A phenylalanine lies on a beta sheet of this bacterial cupin domain-containing protein, among tyrosines and aliphatic side chains, with charged residues nearby. That surface is the target for a 71-residue minibinder. The structures and outcomes described here are all computed predictions, and none has been checked at the bench.

Target sequence: MGAGGLNVESADAGEPSLAEAEPDAGGCPEPQIIAAEALKTVAKPWGEERWLAHTNRYAGKILLLKKGHRLSLQYHERKHEVQYIDYGRVKYTLGTAKRPGEYREVVLEAGDVVVLPPGAVHRMEALEDTRFFEVSTPELEDIVRIEDDYGRAGPAL

Starting binder: MSEEEERRQREEQFEYVSEIIQILQRMRAKVERLLEGADEEDKEALKDAIEGLNEMIQQLEQIQNQLMAQQ

Backbone model:
Amino acid sequence: MGAGGLNVESADAGEPSLAEAEPDAGGCPEPQIIAAEALKTVAKPWGEERWLAHTNRYAGKILLLKKGHRLSLQYHERKHEVQYIDYGRVKYTLGTAKRPGEYREVVLEAGDVVVLPPGAVHRMEALEDTRFFEVSTPELEDIVRIEDDYGRAGPAL
Amino acid sequence: MSEEEERRQREEQFEYVSEIIQILQRMRAKVERLLEGADEEDKEALKDAIEGLNEMIQQLEQIQNQLMAQQ
Repeated sequence: MGAGGLNVESADAGEPSLAEAEPDAGGCPEPQIIAAEALKTVAKPWGEERWLAHTNRYAGKILLLKKGHRLSLQYHERKHEVQYIDYGRVKYTLGTAKRPGEYREVVLEAGDVVVLPPGAVHRMEALEDTRFFEVSTPELEDIVRIEDDYGRAGPAL
Repeated sequence: MSEEEERRQREEQFEYVSEIIQILQRMRAKVERLLEGADEEDKEALKDAIEGLNEMIQQLEQIQNQLMAQQ
């Protein structure tokens, strides 16, 4: 039993992305089986996550974050992401990994966009039920956790 | 599953995909506007996001075409 096999959930239930890129016989990928799986929903303790696409060039997700819940305070080393608030109200904690502990908070609402380059520290807390879209580069396991809520079992630790 | 249930499922999927496309188009418009005023630090991420949005919208439109062909 491998001591470092902690990426199991991403390699299994959440990783049909390689299968979704199953090209047909010409080496040309089919029109995106990944987009058909955009109807697939993954339940989370804070709400739910729907995958629109995960290819070797980008990832797209819809996230529904339930009122009163928040995600980890985290940043990414390589992932670039852009988030768009479709509806709701969400408090962001924002900073940079280059200046640890120097965070600011801003409340965002429908129509707002957040740009998160590598090193951008972020955490979202839903003040109301919130749906947001995330488009990013494809590094899904590129998470550096700074803080997490006690008692929350999250793979993003 | 009956043929009627399958057709209802496809219609529901079509409507859902249409909603998602519209939201992604609104997001793209916002990101394109942000790109016009962006610092160099943010431009790469915004360009990458626009490329991903374009491709994702195109693929969702392909799904809609497939769903319509099955009506």

The binder lays two helices across the sheet. Helix 1 covers that phenylalanine, the target's F133, along with Y84, while helix 2 reaches the target's Y58 and H80. Each variant is made from the best design so far, called the parent sequence, and compared with it. Mutations always refer to the binder.

## I20->M and M56->E

What happens when I20, resting on the target's L52, I62 and F133, becomes methionine while M56, against L52, Y58, G60 and V135, becomes glutamate? The calculation strongly disfavors the pair and finds no reliable binding arrangement. Burying a charge at position 56 is a plausible cause, though either mutation could contribute.

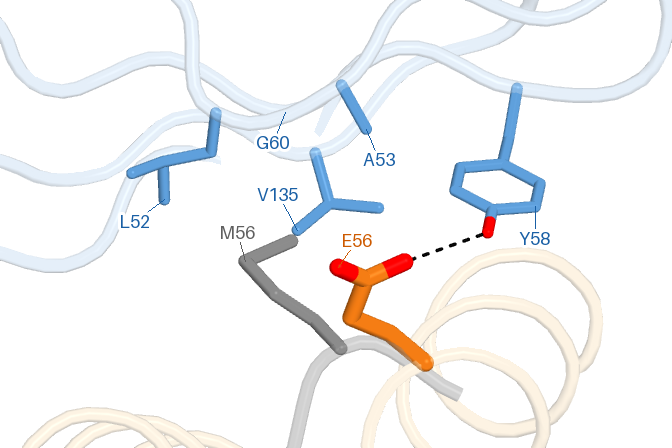
M56->E beside target L52, Y58 and V135, with the old side chain gray, the new one orange and target residues blue. Each close-up shows one of several predicted models, with close polar atoms joined by dashes; the discussion ignores those that don't recur across predictions.

## E19->N

On helix 1, E19 forms a salt bridge with the target's R131, so how does a neutral asparagine compare? It is predicted to boost binding and is carried forward. N19 only grazes R131, but the binder shifts, bringing its L60 and I63 against the target's I34. The gain may come from that repositioning.

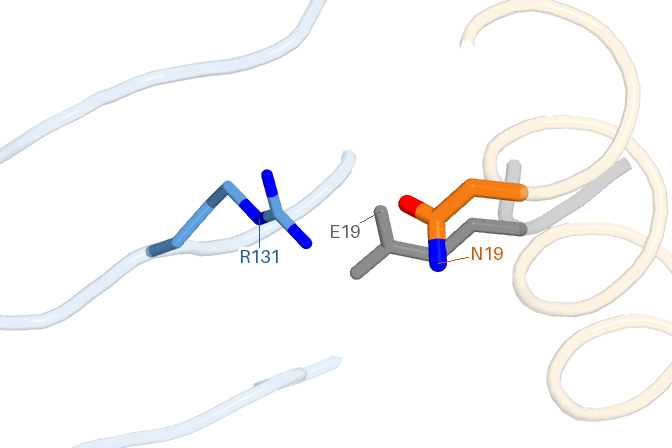
E19->N next to target R131.

## Q59->H

Can histidine replace Q59, which brushes the target's P31, Q32, I34 and Y58 from helix 2? The mutation is expected to reduce affinity sharply, and the binder can no longer be placed with confidence. The original light contacts do not explain so large an effect.

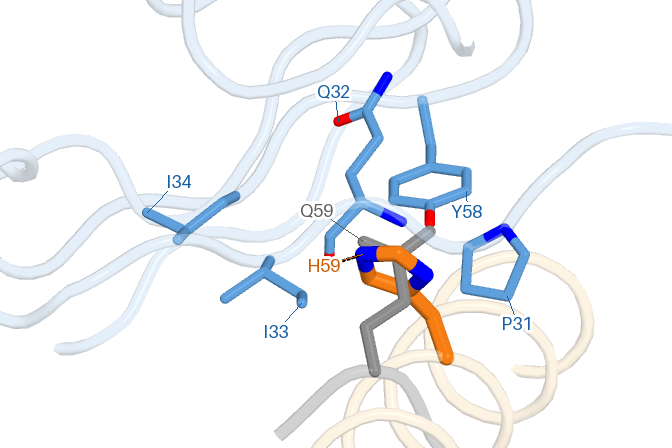
Q59->H near target P31, Q32, I34 and Y58.

## Q9->R and D42->E

Q9 has no lasting contact with the target, while D42 leans on target V115. What do arginine and glutamate do there? Together they are predicted to diminish binding. Neither new side chain finds a steady partner, and the binder moves, losing contacts with the target's H80, T137 and I34, which may account for the decline.

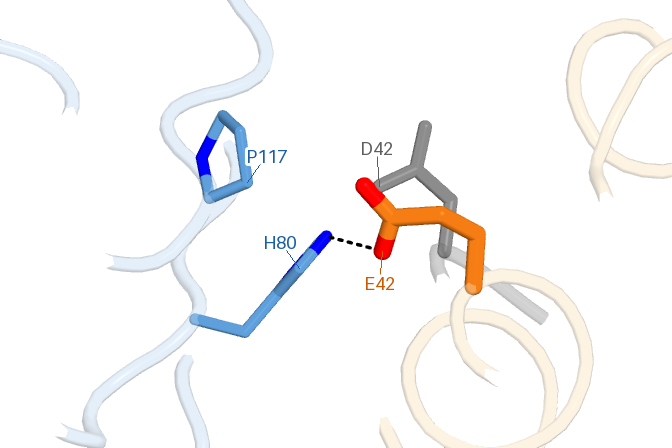
D42->E near target H80 and P117, with the old binder overlaid on the new pose.

## K30->R and E55->N

What if K30, lying along the target's Y84, G111 and V113, becomes arginine, and E55, against target Y58, becomes asparagine? Predicted binding falls steeply, with no convincing complex. Arginine's broader tip may fit poorly, but its effect cannot be separated from that of N55.

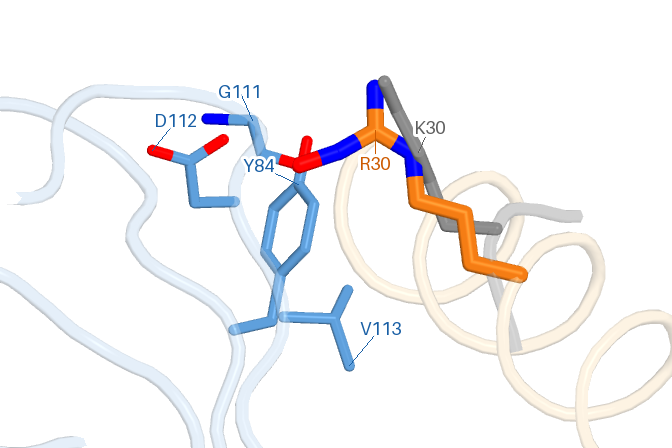
K30->R among target Y84, G111 and V113.

## K30->Y

How does tyrosine alone fare in place of K30, beside the same target Y84, G111 and V113? It is heavily disfavored by the calculation, which leaves the binder's placement uncertain. This spot probably suits a slender, flexible, positively charged side chain better than a rigid ring.

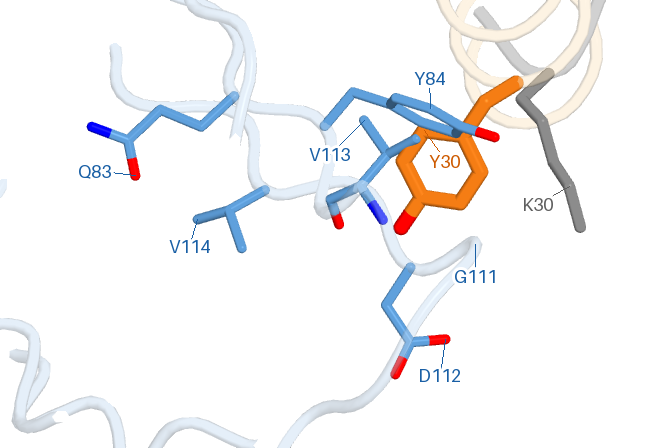
K30->Y overlaid on the parent's pose, near target Y84, G111 and V113.

## A45->Q

A45 on helix 2 sits against the target's loop residue H80. What does glutamine do here? A large loss of affinity is expected, and no dependable pose emerges. The helix likely passes too close to the target to accommodate the longer side chain.

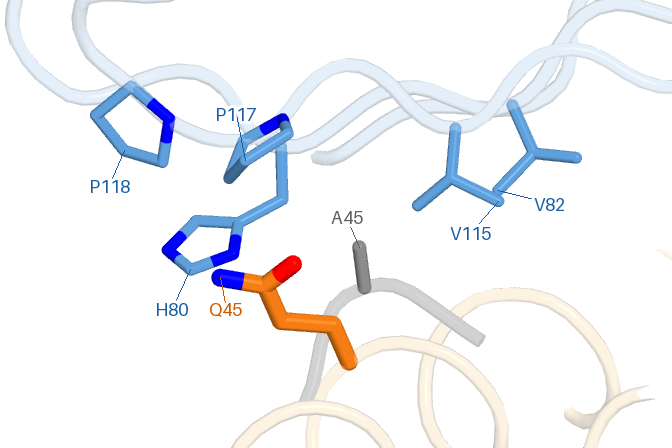
A45->Q overlaid on the parent's pose, near target H80, V82 and V115.

## I23->V

What follows from trimming I23, which touches the target's Y84, D86 and F133, to valine? The calculation favors it, and V23 joins the parent sequence. Valine keeps the same partners while the binder shifts: N19 gains a hydrogen bond to target R131 and I20 meets target I62, although helix 2 gives up some contacts. The smaller residue may let helix 1 seat better.

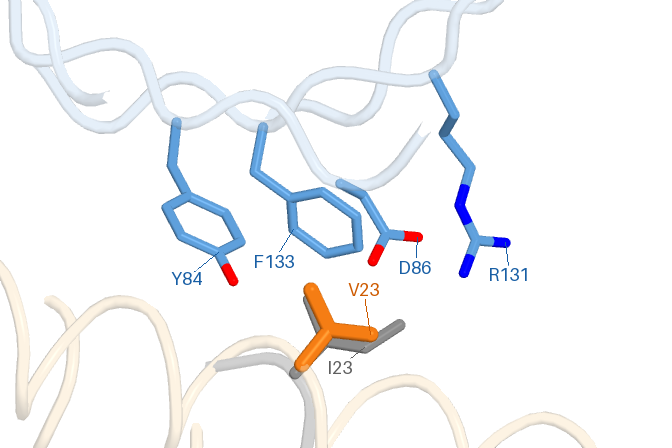
I23->V against target Y84, D86, R131 and F133.

## N19->Q and V31->D

N19 now hydrogen-bonds to target R131, and V31 skims target V82 and V113. How do glutamine and aspartate compare? The pair is predicted to diminish binding greatly, leaving no well-defined complex. A carboxylate beside two valines could be costly, and a longer amide could miss its hydrogen bond.

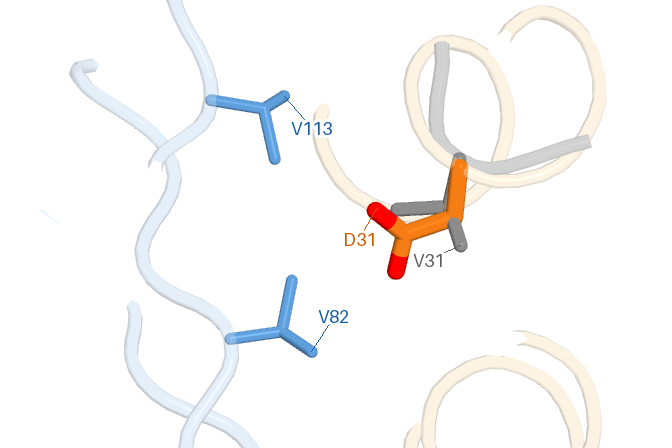
V31->D overlaid on the parent's pose, beside target V82 and V113.

## M56->Y

Can tyrosine take over from M56, nestled among the target's L52, A53, Y58, G60 and V135? Affinity is expected to drop substantially, and the model cannot settle on a placement. Methionine probably bends into a hollow that a stiff ring with a polar tip cannot fit.

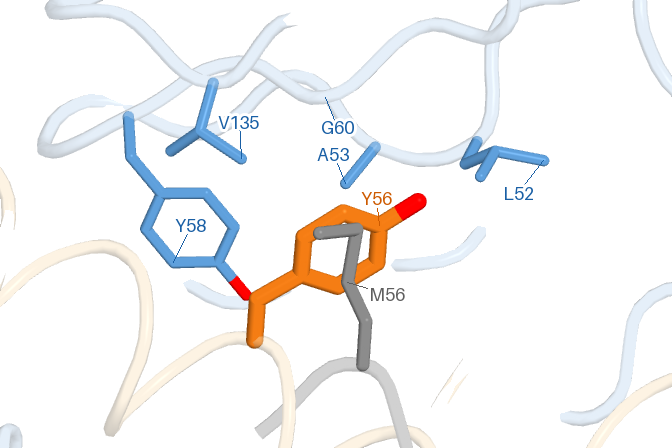
M56->Y among target L52, A53, Y58, G60 and V135.

## I20->E

I20 covers the target's L52, I62 and F133, so what happens with glutamate there? This variant is strongly disfavored by the calculation. E20 forms a salt bridge with target R131, but the hydrophobic packing disappears, as does N19's hydrogen bond to that arginine. The ion pair appears to be poor compensation.

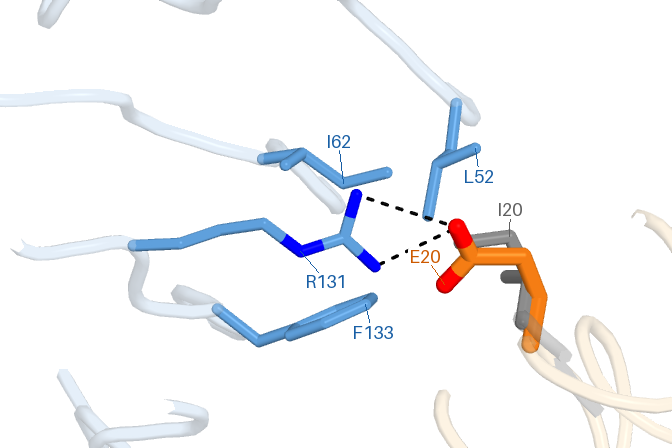
I20->E near target L52, I62, R131 and F133.

## M27->F and E55->D

M27 contacts the target's V82, Y84 and V135, while E55 pairs with target R57 and rests on Y58. What do phenylalanine and aspartate change? They are expected to enhance affinity, and both are kept. F27 retains methionine's partners and adds the target's Q83, F133 and E134. D55 gives up the salt bridge but hydrogen-bonds to Y58. Broader coverage of the sheet by the ring is an appealing explanation, though neither mutation is tested alone.

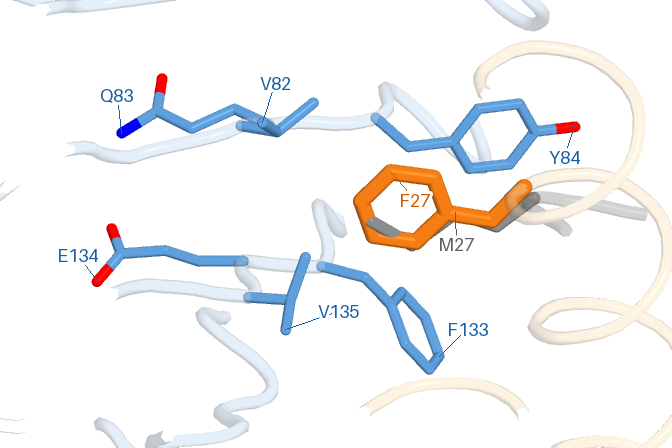
M27->F over target V82, Y84, F133 and V135.

## E41->G and Q70->M

Neither E41 nor Q70 on helix 2 touches the target consistently. Do glycine and methionine make a difference? Predicted binding is essentially unchanged, so the parent sequence stays. The new residues also lack steady contacts, which probably explains the indifference.

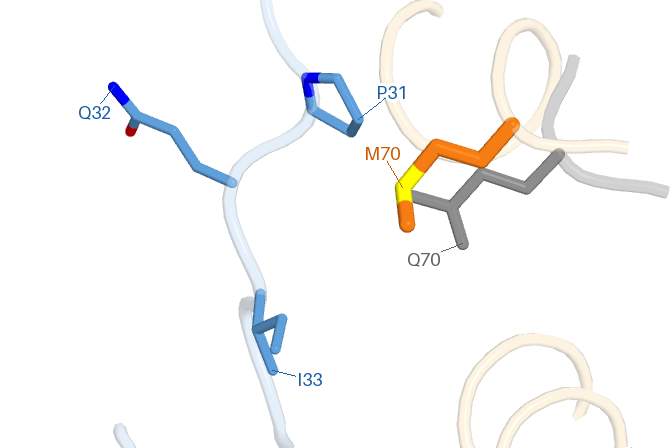
Q70->M with target P31, Q32 and I33.

## G52->A

What does adding a methyl group do at G52, which just reaches the target's Y58? The calculation has no clear preference, and glycine is retained. A52 rests on Y58, but binder contacts with the target's R50, L52 and I33 are lost elsewhere, perhaps cancelling the gain.

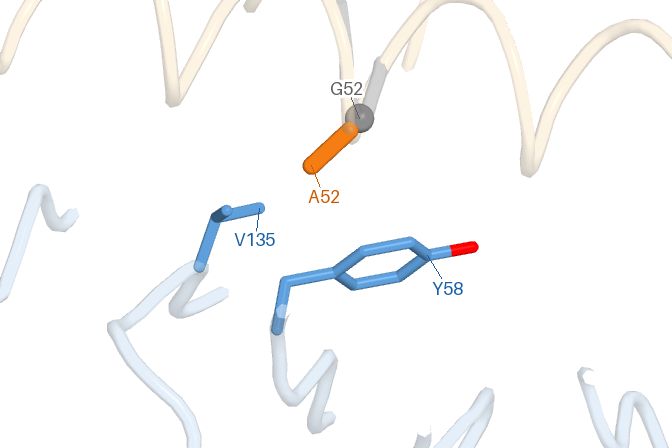
G52->A near target Y58 and V135, with the old binder overlaid on the new pose.

## D42->L

By now D42 makes only a glancing contact with target H80. How does leucine compare? Expected affinity is about the same, and the mutation is not carried forward. L42 merely brushes target V115, apparently too peripheral to bury much hydrophobic surface.

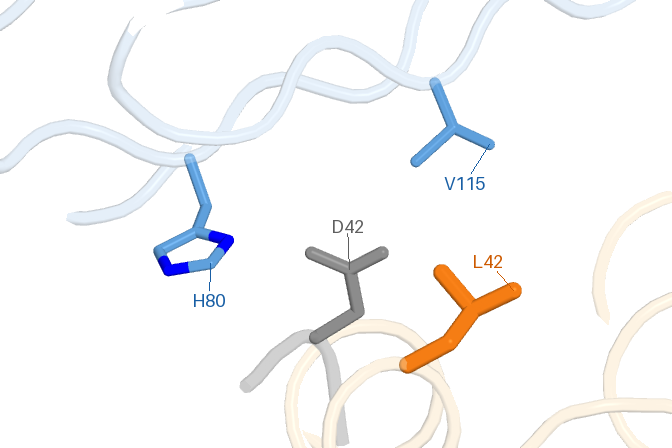
D42->L near target H80 and V115.

## R26->H and G52->V

What if R26, salt-bridged to the target's D86, becomes histidine while G52, at the edge of target Y58, becomes valine? The combination is predicted to diminish binding severely. H26 loses the bridge and hardly reaches target Y84, while V52 presses on Y58 and V135. The missing charge pair, crowding by valine, or both could be responsible.

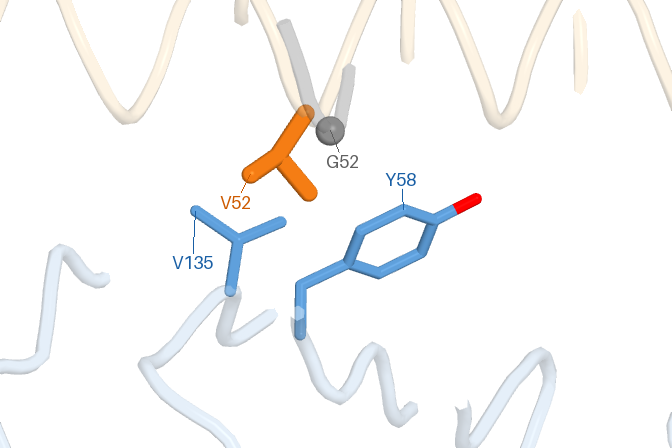
G52->V beside target Y58 and V135.

## What this target wants

The best design carries E19->N, I23->V, M27->F and E55->D. The calculation favors it by a wide margin over the start and models its interface with confidence.

Final binder: MSEEEERRQREEQFEYVSNIIQVLQRFRAKVERLLEGADEEDKEALKDAIEGLNDMIQQLEQIQNQLMAQQ

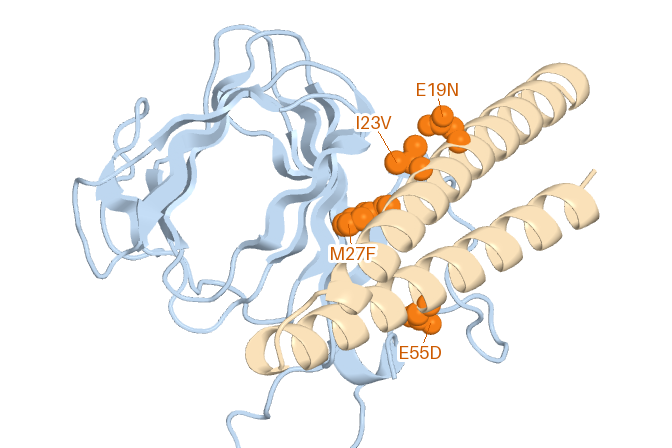
The final complex, with the target pale blue, the binder pale orange and side chains that differ from the start as orange spheres.

The predictions favor a hydrophobic stripe on helix 1, made of I20, V23, L24 and F27, over the target's F133 and its neighbors. Size matters along this stripe: valine is preferred to isoleucine at 23, while position 27 accommodates an aromatic ring, at least alongside D55. On helix 2, the models favor flexible M56 between the target's L52, Y58 and V135, with L53 also on V135, and small A45 against target H80.

Polar contacts border this core. In the favored design, binder N19 hydrogen-bonds to target R131, R26 pairs with target D86, K30 reaches the backbone of target G111, and D55 hydrogen-bonds to target Y58.

The calculations argue against glutamate at binder position 20, tyrosine at 30 or 56, glutamine at 45 and histidine at 59. Acids at 31 or 56 and the loss of R26 also look risky, though that evidence comes only from paired mutations. The substitutions tried at peripheral positions 41, 42 and 70 bring no predicted gain. Above all, the predictions favor a close hydrophobic fit to the sheet, with polar contacts added where they leave that fit intact.